Student: The target is a helix-turn-helix domain-containing protein from Ruminococcus, and the site is a largely helical surface with adjoining loops. The binder is an antibody Fv.

Target sequence: MGYRIKSRFIYGQIGQRLKQLRNQKGVSQKVVADYLGVDRSTYTNYEMGTSTMTYVTILMLARYFSVDFNTLLCYDLQTPN

Starting design: VH: DVQLQESGPSLVKPSQTLSLTCSVTGDSITRDPWSWIRKFPGNRLEYMGYVDYSGKTYYNPSLKSRISITRDTSKNQYYLDLNSVTTEDTATYYCANAFLPYWGQGTLVTVSA VL: DIVLTQSPATLSVTPGNSVSLSCRASQSVIFYLHWYQQKSHESPRLLIKFVSIRVSGIPSRFSGSGSGTDFTLSINSVETEDFGMYFCQQDNNKPFTFGGGTKLEIK

Computed backbone of the complex, before any changes:
């Protein structure tokens, strides 16, 4: 891997995490989009990792799903045995 | 879509417990935090607390030992109990969703001898 | 506790003119600042969340701005239906608090 993490990789990881959190909460993409004040297709693109999110949008989602920044933005590594 | 309706007594005597119910239709209360907010005479609003989707509660410290917020997920209702009320607890009480713009119509509770 | 100070307490305006309502926090609330409208005999209605995000169905003449400690609700070309009370609310720090309100009334 080169010196720089590609934005597609970062958004893909965040998108997977958003989908997991939304499924755990049991709500549709439209419900989350309404909370954010965006249309449903915009939120769908966040979950797919094909659109960028502003810092404010990320903070709103952390509040909505009741998780901290690290949970939303980072892969949670288990300590190996 | 989502509707909230407060119910309970409009008159409570000092030292008694004020008990209110919020009935929610159009969504499951297990998905969002649900709040109680009150408006005193003179237009002052106070955030009383919430119960979140996991059942964890937050209470305003000014009410800490007197307030309890509970829910019954089978009835899709959540509740406010405020113990040991005084005339200073006279207010309009609202139930509300913490993340979406859904509020009940409010219910005036008067605390009077 | 974070105190939200709204000014002015009362704002008289002729319909068609524009106004700005101020909310000042005693310490930073970052962008966890929301605006509510309450008309006579109605429940509060959320207008703007997170400083500047209009709730679905709120007219575009309402807008919010600011950050940190200083926040503004702007109403461009006030309509007769806009008269009532306006409250700011913060949920950055517990306890969550409301401002004292600004009454918008006809001049």
């Amino acid at each position: 891997m080169g010196y720089r993490i590609k934005s597609r990789f970062i958004y893909g990881q965040i998108g997977q995490r958003l989908k997991q959190l939304r499924n755990q909460k049991g709500v549709s993409q439209k419900v989350v989009a309404d909370y954010l004040g965006v249309d449903r297709s915009t939120y769908t693109n966040y979950e797919m990792g094909t659109s960028t999110m502003t810092y404010v949008t990320i903070l709103m989602l952390a509040r909505y799903f009741s998780v901290d920044f690290n949970t939303l933005l980072c892969y949670d590594l288990q300590t190996p045995n | 879509d989502v509707q909230l309706q407060e119910s309970g007594p409009s008159l409570v005597k000092p030292s008694q417990t004020l008990s209110l119910t919020c009935s929610v239709t159009g969504d499951s209360i297990t998905r969002d935090p649900w709040s109680w907010i009150r408006k005193f005479p003179g237009n002052r609003l106070e955030y009383m607390g919430y119960v979140d989707y996991s059942g964890k509660t937050y209470y305003n410290p000014s009410l800490k030992s007197r307030i309890s917020i509970t829910r019954d997920t089978s009835k899709n209702q959540y509740y406010l109990d405020l113990n040991s009320v005084t005339t200073e607890d006279t207010a309009t009480y609202y139930c509300a969703n913490a993340f979406l713009p859904y509020w009940g119509q409010g219910t005036l509770v008067t605390v009077s001898a | 506790d974070i105190v939200l100070t709204q000014s002015p307490a009362t704002l008289s305006v002729t319909p068609g003119n524009s106004v700005s309502l101020s909310c000042r926090a005693s310490q930073s609330v970052i962008f966890y600042l929301h605006w509510y409208q309450q008309k006579s005999h109605e429940s509060p209605r959320l207008l703007i969340k997170f400083v500047s995000i209009r709730v679905s169905g709120i007219p575009s003449r309402f807008s919010g701005s600011g950050s940190g400690t200083d926040f503004t609700l702007s109403i461009n070309s006030v309509e007769t239906e806009d008269f009532g009370m306006y409250f700011c609310q913060q949920d950055n720090n517990k306890p969550f608090t409301f401002g004292g309100g600004t009454k918008l009334e006809i001049k």

Tutor: Every structure and binding effect here is computed rather than measured. H: and L: mark the binder's heavy and light chains, and target residues have no prefix. Numbering is sequential along each chain.

Student: Before I order H:Leu100Met, L:Tyr32Trp and L:Phe50Val, are they predicted to hurt binding?

Tutor: No, they are predicted to help greatly, and this becomes the working design. In CDR-H3, H:Met100 reaches Tyr35, where leucine has no lasting contact. In CDR-L1, L:Tyr32 touches only Arg63, while the broader tryptophan also covers Leu59 and Met60. In CDR-L2, L:Val50 gives up Tyr35 but keeps Met60. Better hydrophobic coverage probably explains the gain, though no substitution is isolated.

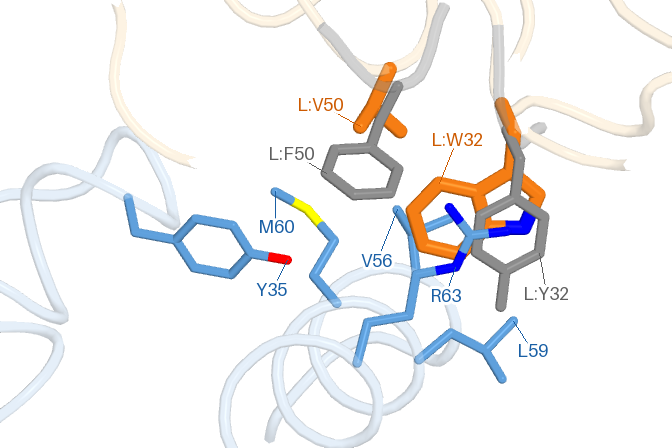
L:Tyr32Trp and L:Phe50Val, with old side chains gray, new ones orange, and target residues including Tyr35, Leu59, Met60 and Arg63 blue. Each close-up shows one of several predicted models, with close polar atoms joined by dashes; the description keeps to bonds found in a majority of the models.

Student: Where does a trial of H:Tyr53Gly, L:Ile53Arg and L:Phe96Tyr stand relative to the working design?

Tutor: Ahead in predicted binding, so all three carry forward. In CDR-L2, L:Arg53 retains isoleucine's contact with Met60 and adds hydrogen bonds to Thr54, Thr57 and the Leu36 backbone. Its long stem and polar tip seem suited to this mixed surface. H:Gly53 in CDR-H2 drops the contact with Ser66, and neither ring at L:96 in CDR-L3 steadily touches the target. In CDR-L1, L:Phe31 picks up Tyr55.

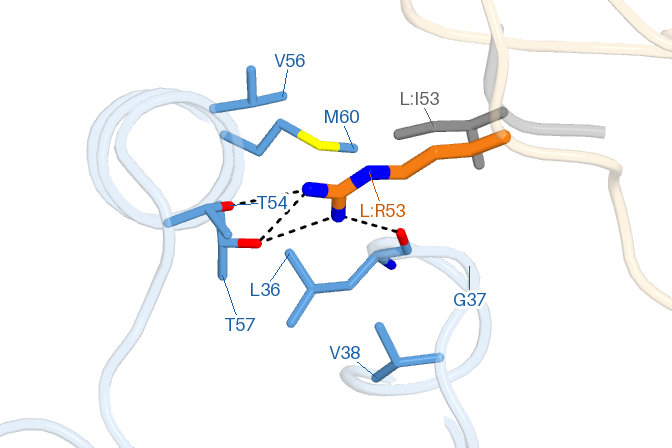
L:Ile53Arg beside Leu36, Thr54, Thr57 and Met60.

Student: In the model, do L:Trp32Phe, L:Val50Phe and L:Arg53Ile tighten or loosen the complex?

Tutor: They loosen the modelled complex considerably. The smaller L:Phe32 loses Leu59 and Met60, and isoleucine cannot make arginine's hydrogen bonds. L:Phe50 regains Tyr35, but the framework residue L:Lys49 stops resting against that ring. The working design stays.

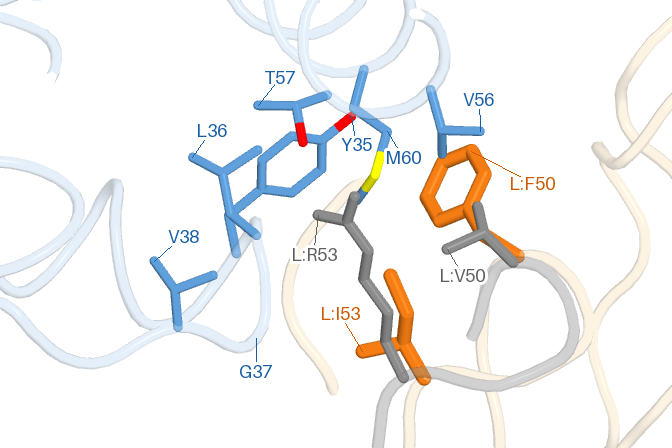
L:Arg53Ile and L:Val50Phe near Tyr35, Leu36, Thr57 and Met60.

Student: If we make H:Phe99Tyr, L:Trp32Thr and L:Asp91Ile, do we lose affinity?

Tutor: Yes, predicted affinity falls sharply. The variant has no reliable placement, so we can only reason from the old contacts. H:Phe99 in CDR-H3 lies against Tyr35, Arg63 and Tyr64, while L:Asp91 in CDR-L3 forms a salt bridge with Arg63. Isoleucine removes that charge and threonine lacks tryptophan's broad face, so the added hydroxyl at H:99 cannot be judged separately.

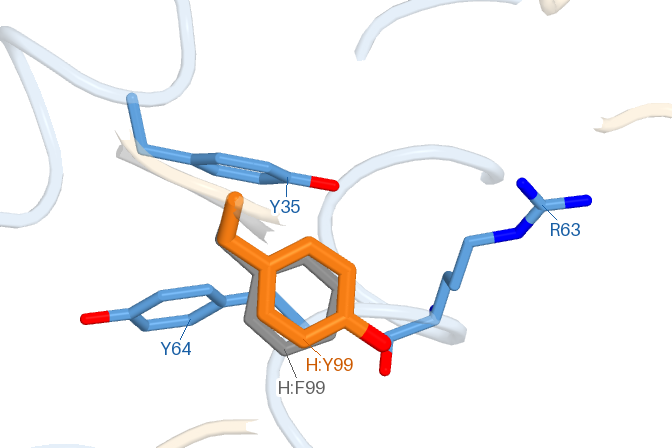
H:Phe99Tyr laid onto the earlier pose, with Tyr35, Arg63 and Tyr64.

Student: Before H:Arg31Gly, L:Trp32Phe and L:Arg53Thr go on the order sheet, do they hurt binding?

Tutor: Yes, predicted binding suffers badly, and the new contacts are uncertain. In the working design, H:Arg31 in CDR-H1 hydrogen-bonds with Lys25 and Gly26. Glycine removes its side chain, phenylalanine shrinks the ring at L:32, and threonine is probably too short to span the partners of L:Arg53.

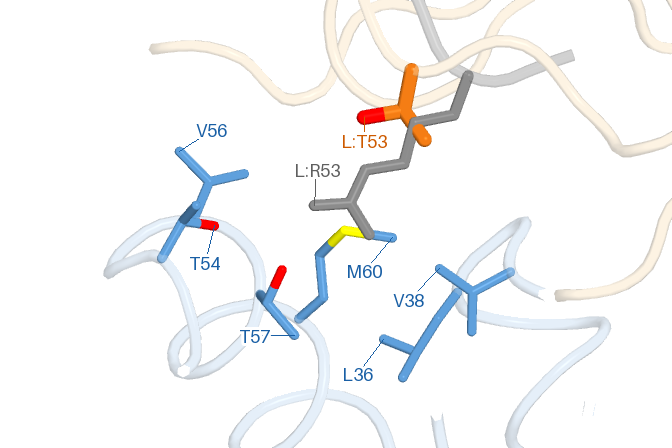
L:Arg53Thr with Leu36, Thr54, Thr57 and Met60.

Student: Where do H:Asp32Tyr, L:Trp32Val and L:Arg53Val leave us against the working design?

Tutor: Far behind in predicted binding, with no dependable bound structure. Tyrosine lacks the charge that pairs H:Asp32, in CDR-H1, with Lys25. The valines are hydrophobic, but presumably replace neither tryptophan's surface nor arginine's hydrogen bonds.

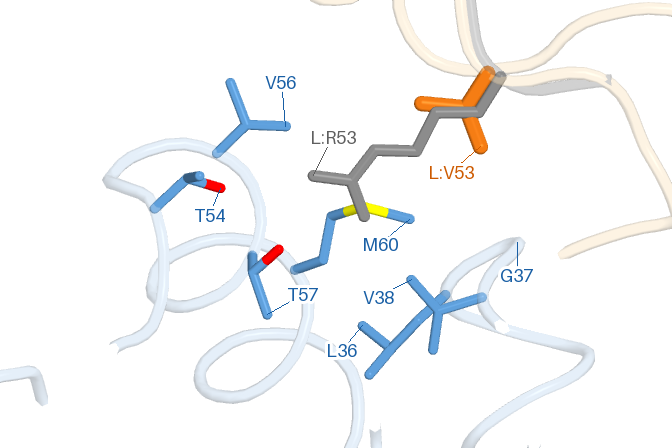
L:Arg53Val laid onto the earlier pose, near Leu36, Thr54, Thr57 and Met60.

Student: Is the modelled complex tighter or looser with H:Met100Leu, L:Val50Phe and L:Arg53Ile?

Tutor: Much looser in the model. H:Leu100 keeps Tyr35 and adds Asp34, while L:Phe50 trades Val56 for Tyr35. L:Ile53 still touches Met60, but the hydrogen bonds disappear. L:Phe31 also loses Tyr55, and L:Trp32 loses Met60. Here the tryptophan is retained, which suggests that it cannot carry the interface by itself.

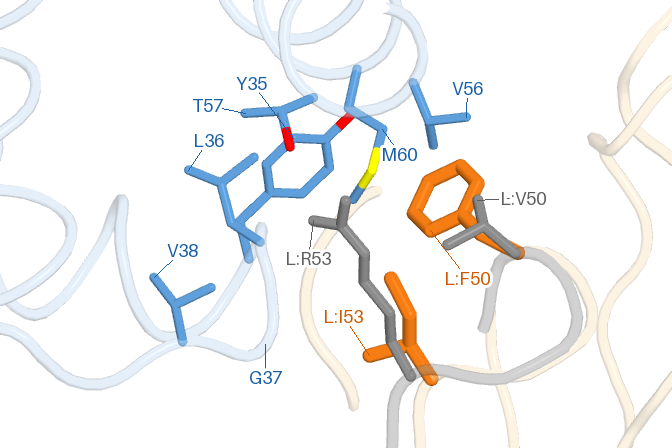
L:Arg53Ile and L:Val50Phe beside Tyr35, Val56, Thr57 and Met60.

Student: Would H:Phe99Leu, L:Phe31Tyr and L:Trp32Ser cost us affinity?

Tutor: Yes, computed affinity drops steeply, and the binder cannot be placed with confidence. Leucine and serine remove the aromatic rings that flank Arg63, a plausible cause. L:Phe31 lies against Tyr55, Val56 and Leu59, but whether that patch accepts tyrosine remains open.

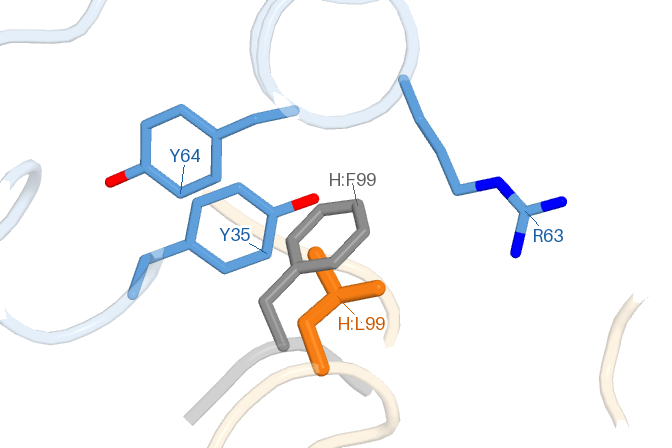
H:Phe99Leu laid onto the earlier pose, with Tyr35, Arg63 and Tyr64.

Student: Before I order H:Arg31Met, L:Arg53Glu and L:Asp91Leu, should I expect them to harm binding?

Tutor: Yes, the predicted harm is large, and no trustworthy arrangement emerges. Methionine lacks the hydrogen-bonding tip of H:Arg31, and leucine cannot pair with the charge of Arg63. Glutamate is polar, but unlike L:Arg53 it cannot donate a hydrogen bond to the Leu36 backbone carbonyl, which may add to the loss.

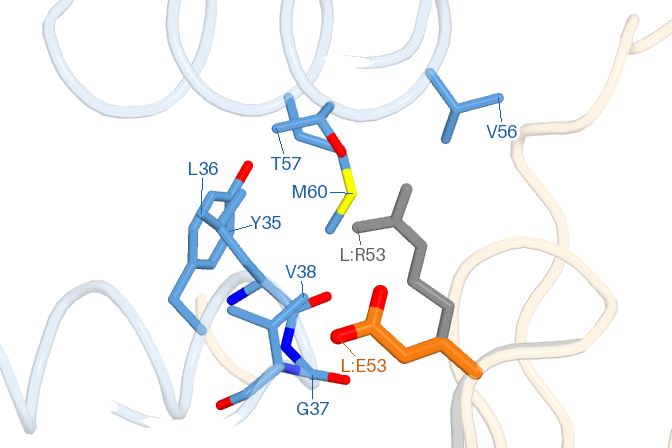
L:Arg53Glu laid onto the earlier pose, near Leu36, Thr57 and Met60.

Student: How does the trial of H:Arg31Leu, L:Lys49Trp and L:Arg53Asn compare with the working design?

Tutor: It is far behind in predicted binding, and its geometry is unresolved. L:Lys49 rests against Tyr35 and hydrogen-bonds to its backbone, which rigid, bulky tryptophan may not manage. Asparagine probably lacks the reach of L:Arg53, and leucine's side chain offers no hydrogen bonds to Lys25 or Gly26.

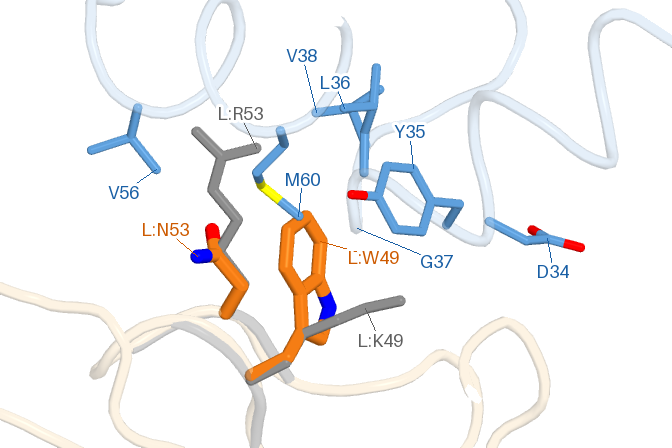
L:Arg53Asn and L:Lys49Trp laid onto the earlier pose, with Asp34, Tyr35, Leu36 and Met60.

Student: Do L:Phe31Leu, L:Trp32Val and L:Lys49Arg tighten or loosen the modelled complex?

Tutor: They loosen it greatly in the model, leaving no credible contacts to inspect. CDR-L1 loses both rings covering Tyr55, Val56, Leu59 and Met60, and smaller side chains probably cover that patch poorly. Arginine preserves the charge at L:49, but its own effect is hidden.

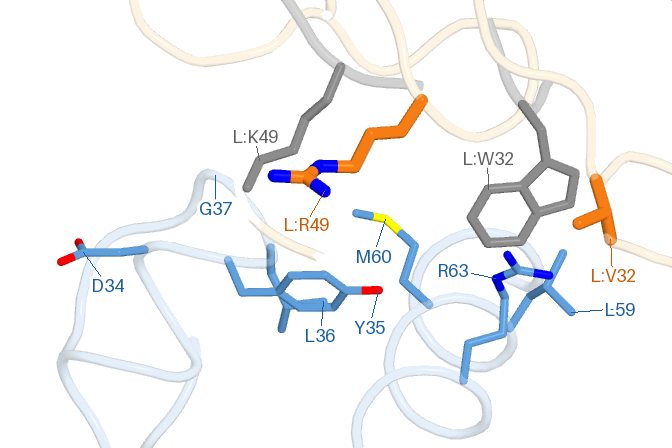
L:Lys49Arg and L:Trp32Val near Tyr35, Leu59, Met60 and Arg63.

Student: If we make H:Ala98Tyr, L:Lys49Arg and L:Ser56Arg, do we lose affinity?

Tutor: No, we gain predicted affinity, and all three join the working design. L:Arg49 keeps lysine's contacts with Tyr35, adds a hydrogen bond to the Asp34 backbone and reaches Met60. In CDR-L2, where serine has no steady partner, L:Arg56 forms a salt bridge with Asp34, although the positive Lys30 is close. H:Tyr98 in CDR-H3 only grazes Arg63, where alanine makes no lasting contact. The arginines seem the likelier contributors, but neither is tested alone.

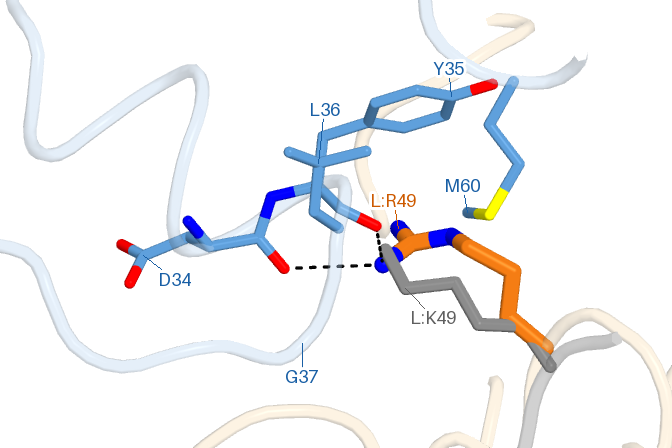
L:Lys49Arg beside Asp34, Tyr35 and Met60.

Student: Before I add H:Tyr98Leu, H:Phe99Leu and L:Asp91Gln to the order, do they hurt binding?

Tutor: Yes, predicted binding suffers greatly. H:Leu98 loses the faint touch on Arg63, and H:Leu99 keeps only Tyr64. L:Gln91 retains the backbone hydrogen bond to Arg63 but not the salt bridge. Elsewhere, H:Met100 loses Val31 and Tyr35, and the H:Arg31 backbone lets go of Lys25, suggesting that the disturbance spreads.

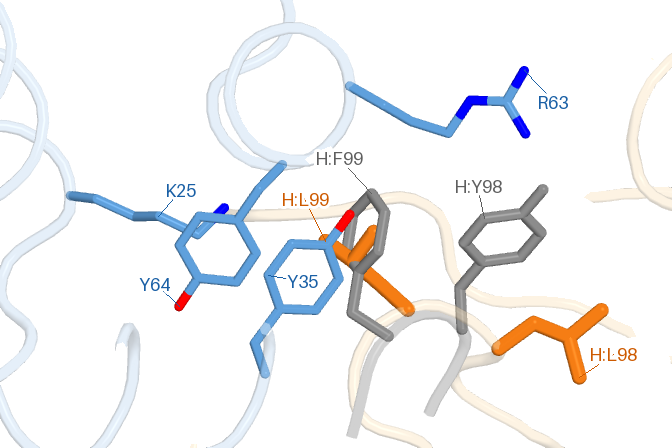
H:Phe99Leu and H:Tyr98Leu with Lys25, Tyr35, Arg63 and Tyr64.

Student: Where does the variant with H:Tyr98Phe, L:Trp32Tyr and L:Asp91Gly stand?

Tutor: Far behind the working design in predicted binding, without a convincing bound position. H:Tyr98 has little contact to lose. More likely, the cost comes from deleting the charge facing Arg63 and restoring the tyrosine that misses Leu59 and Met60 in the starting design.

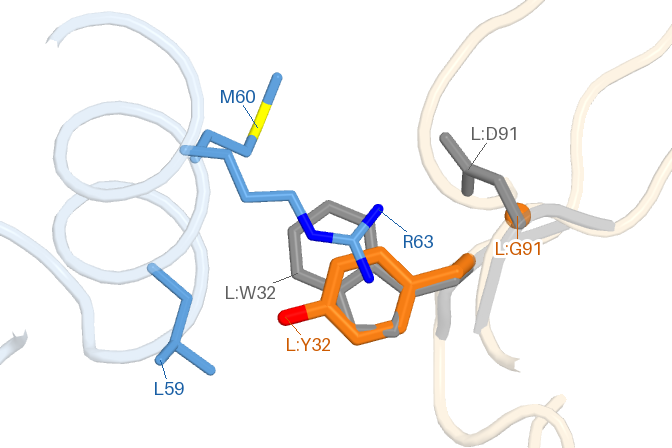
L:Trp32Tyr and L:Asp91Gly laid onto the earlier pose, near Leu59, Met60 and Arg63.

Student: In the model, do H:Asp32Phe, L:Arg49Asp and L:Asp91Glu tighten or loosen the complex?

Tutor: The modelled complex loosens markedly, and its structure is uncertain. Phenylalanine cannot form the salt bridge to Lys25. Aspartate at L:49 cannot donate hydrogen bonds to backbone carbonyls and may repel Asp34. Glutamate keeps the charge at L:91, but the effect of its extra length is unknown.

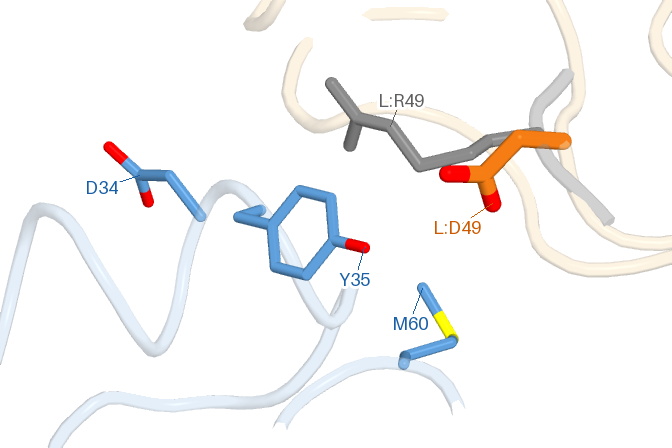
L:Arg49Asp laid onto the earlier pose, with Asp34, Tyr35 and Met60.

Student: Which design is best overall?

Tutor: The one carrying H:Tyr53Gly, H:Ala98Tyr, H:Leu100Met, L:Tyr32Trp, L:Lys49Arg, L:Phe50Val, L:Ile53Arg, L:Ser56Arg and L:Phe96Tyr. It is predicted to bind far better than the start, with a confidently modelled interface.

Its sequence: VH: DVQLQESGPSLVKPSQTLSLTCSVTGDSITRDPWSWIRKFPGNRLEYMGYVDGSGKTYYNPSLKSRISITRDTSKNQYYLDLNSVTTEDTATYYCANYFMPYWGQGTLVTVSA VL: DIVLTQSPATLSVTPGNSVSLSCRASQSVIFWLHWYQQKSHESPRLLIRVVSRRVRGIPSRFSGSGSGTDFTLSINSVETEDFGMYFCQQDNNKPYTFGGGTKLEIK

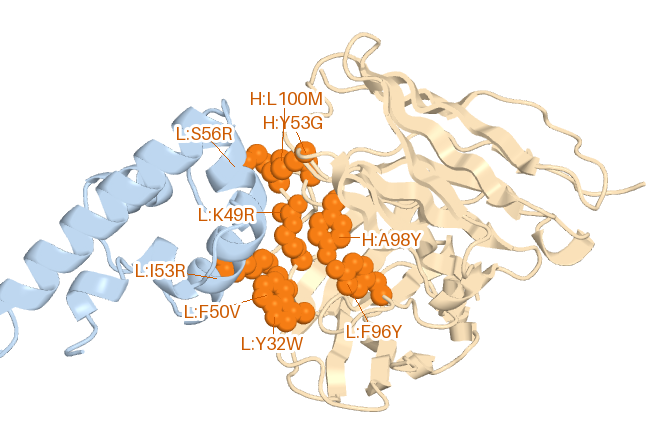
The whole final complex, with the target pale blue, the binder pale orange and side chains that differ from the start as orange spheres.

Student: What does this target want from a binder?

Tutor: The predictions favor a hydrophobic centre: tryptophan at L:32 across Leu59, Met60 and Arg63, and phenylalanine at H:99 against Tyr35, Arg63 and Tyr64, supported by H:Met100, L:Phe31 and a compact L:Val50. Around it, they favor long hydrogen-bond donors for the target's backbone, with L:Arg49 at Asp34 and Tyr35, L:Arg53 at Leu36, and H:Arg31 at Lys25. Opposite charges complete the fit, pairing H:Asp32 with Lys25, L:Asp91 with Arg63, and L:Arg56 with Asp34.

Because the substitutions come in groups, each preference is an inference. Together, the predictions argue against shrinking the central rings, neutralizing either aspartate, or putting short or acidic side chains at L:49 and L:53.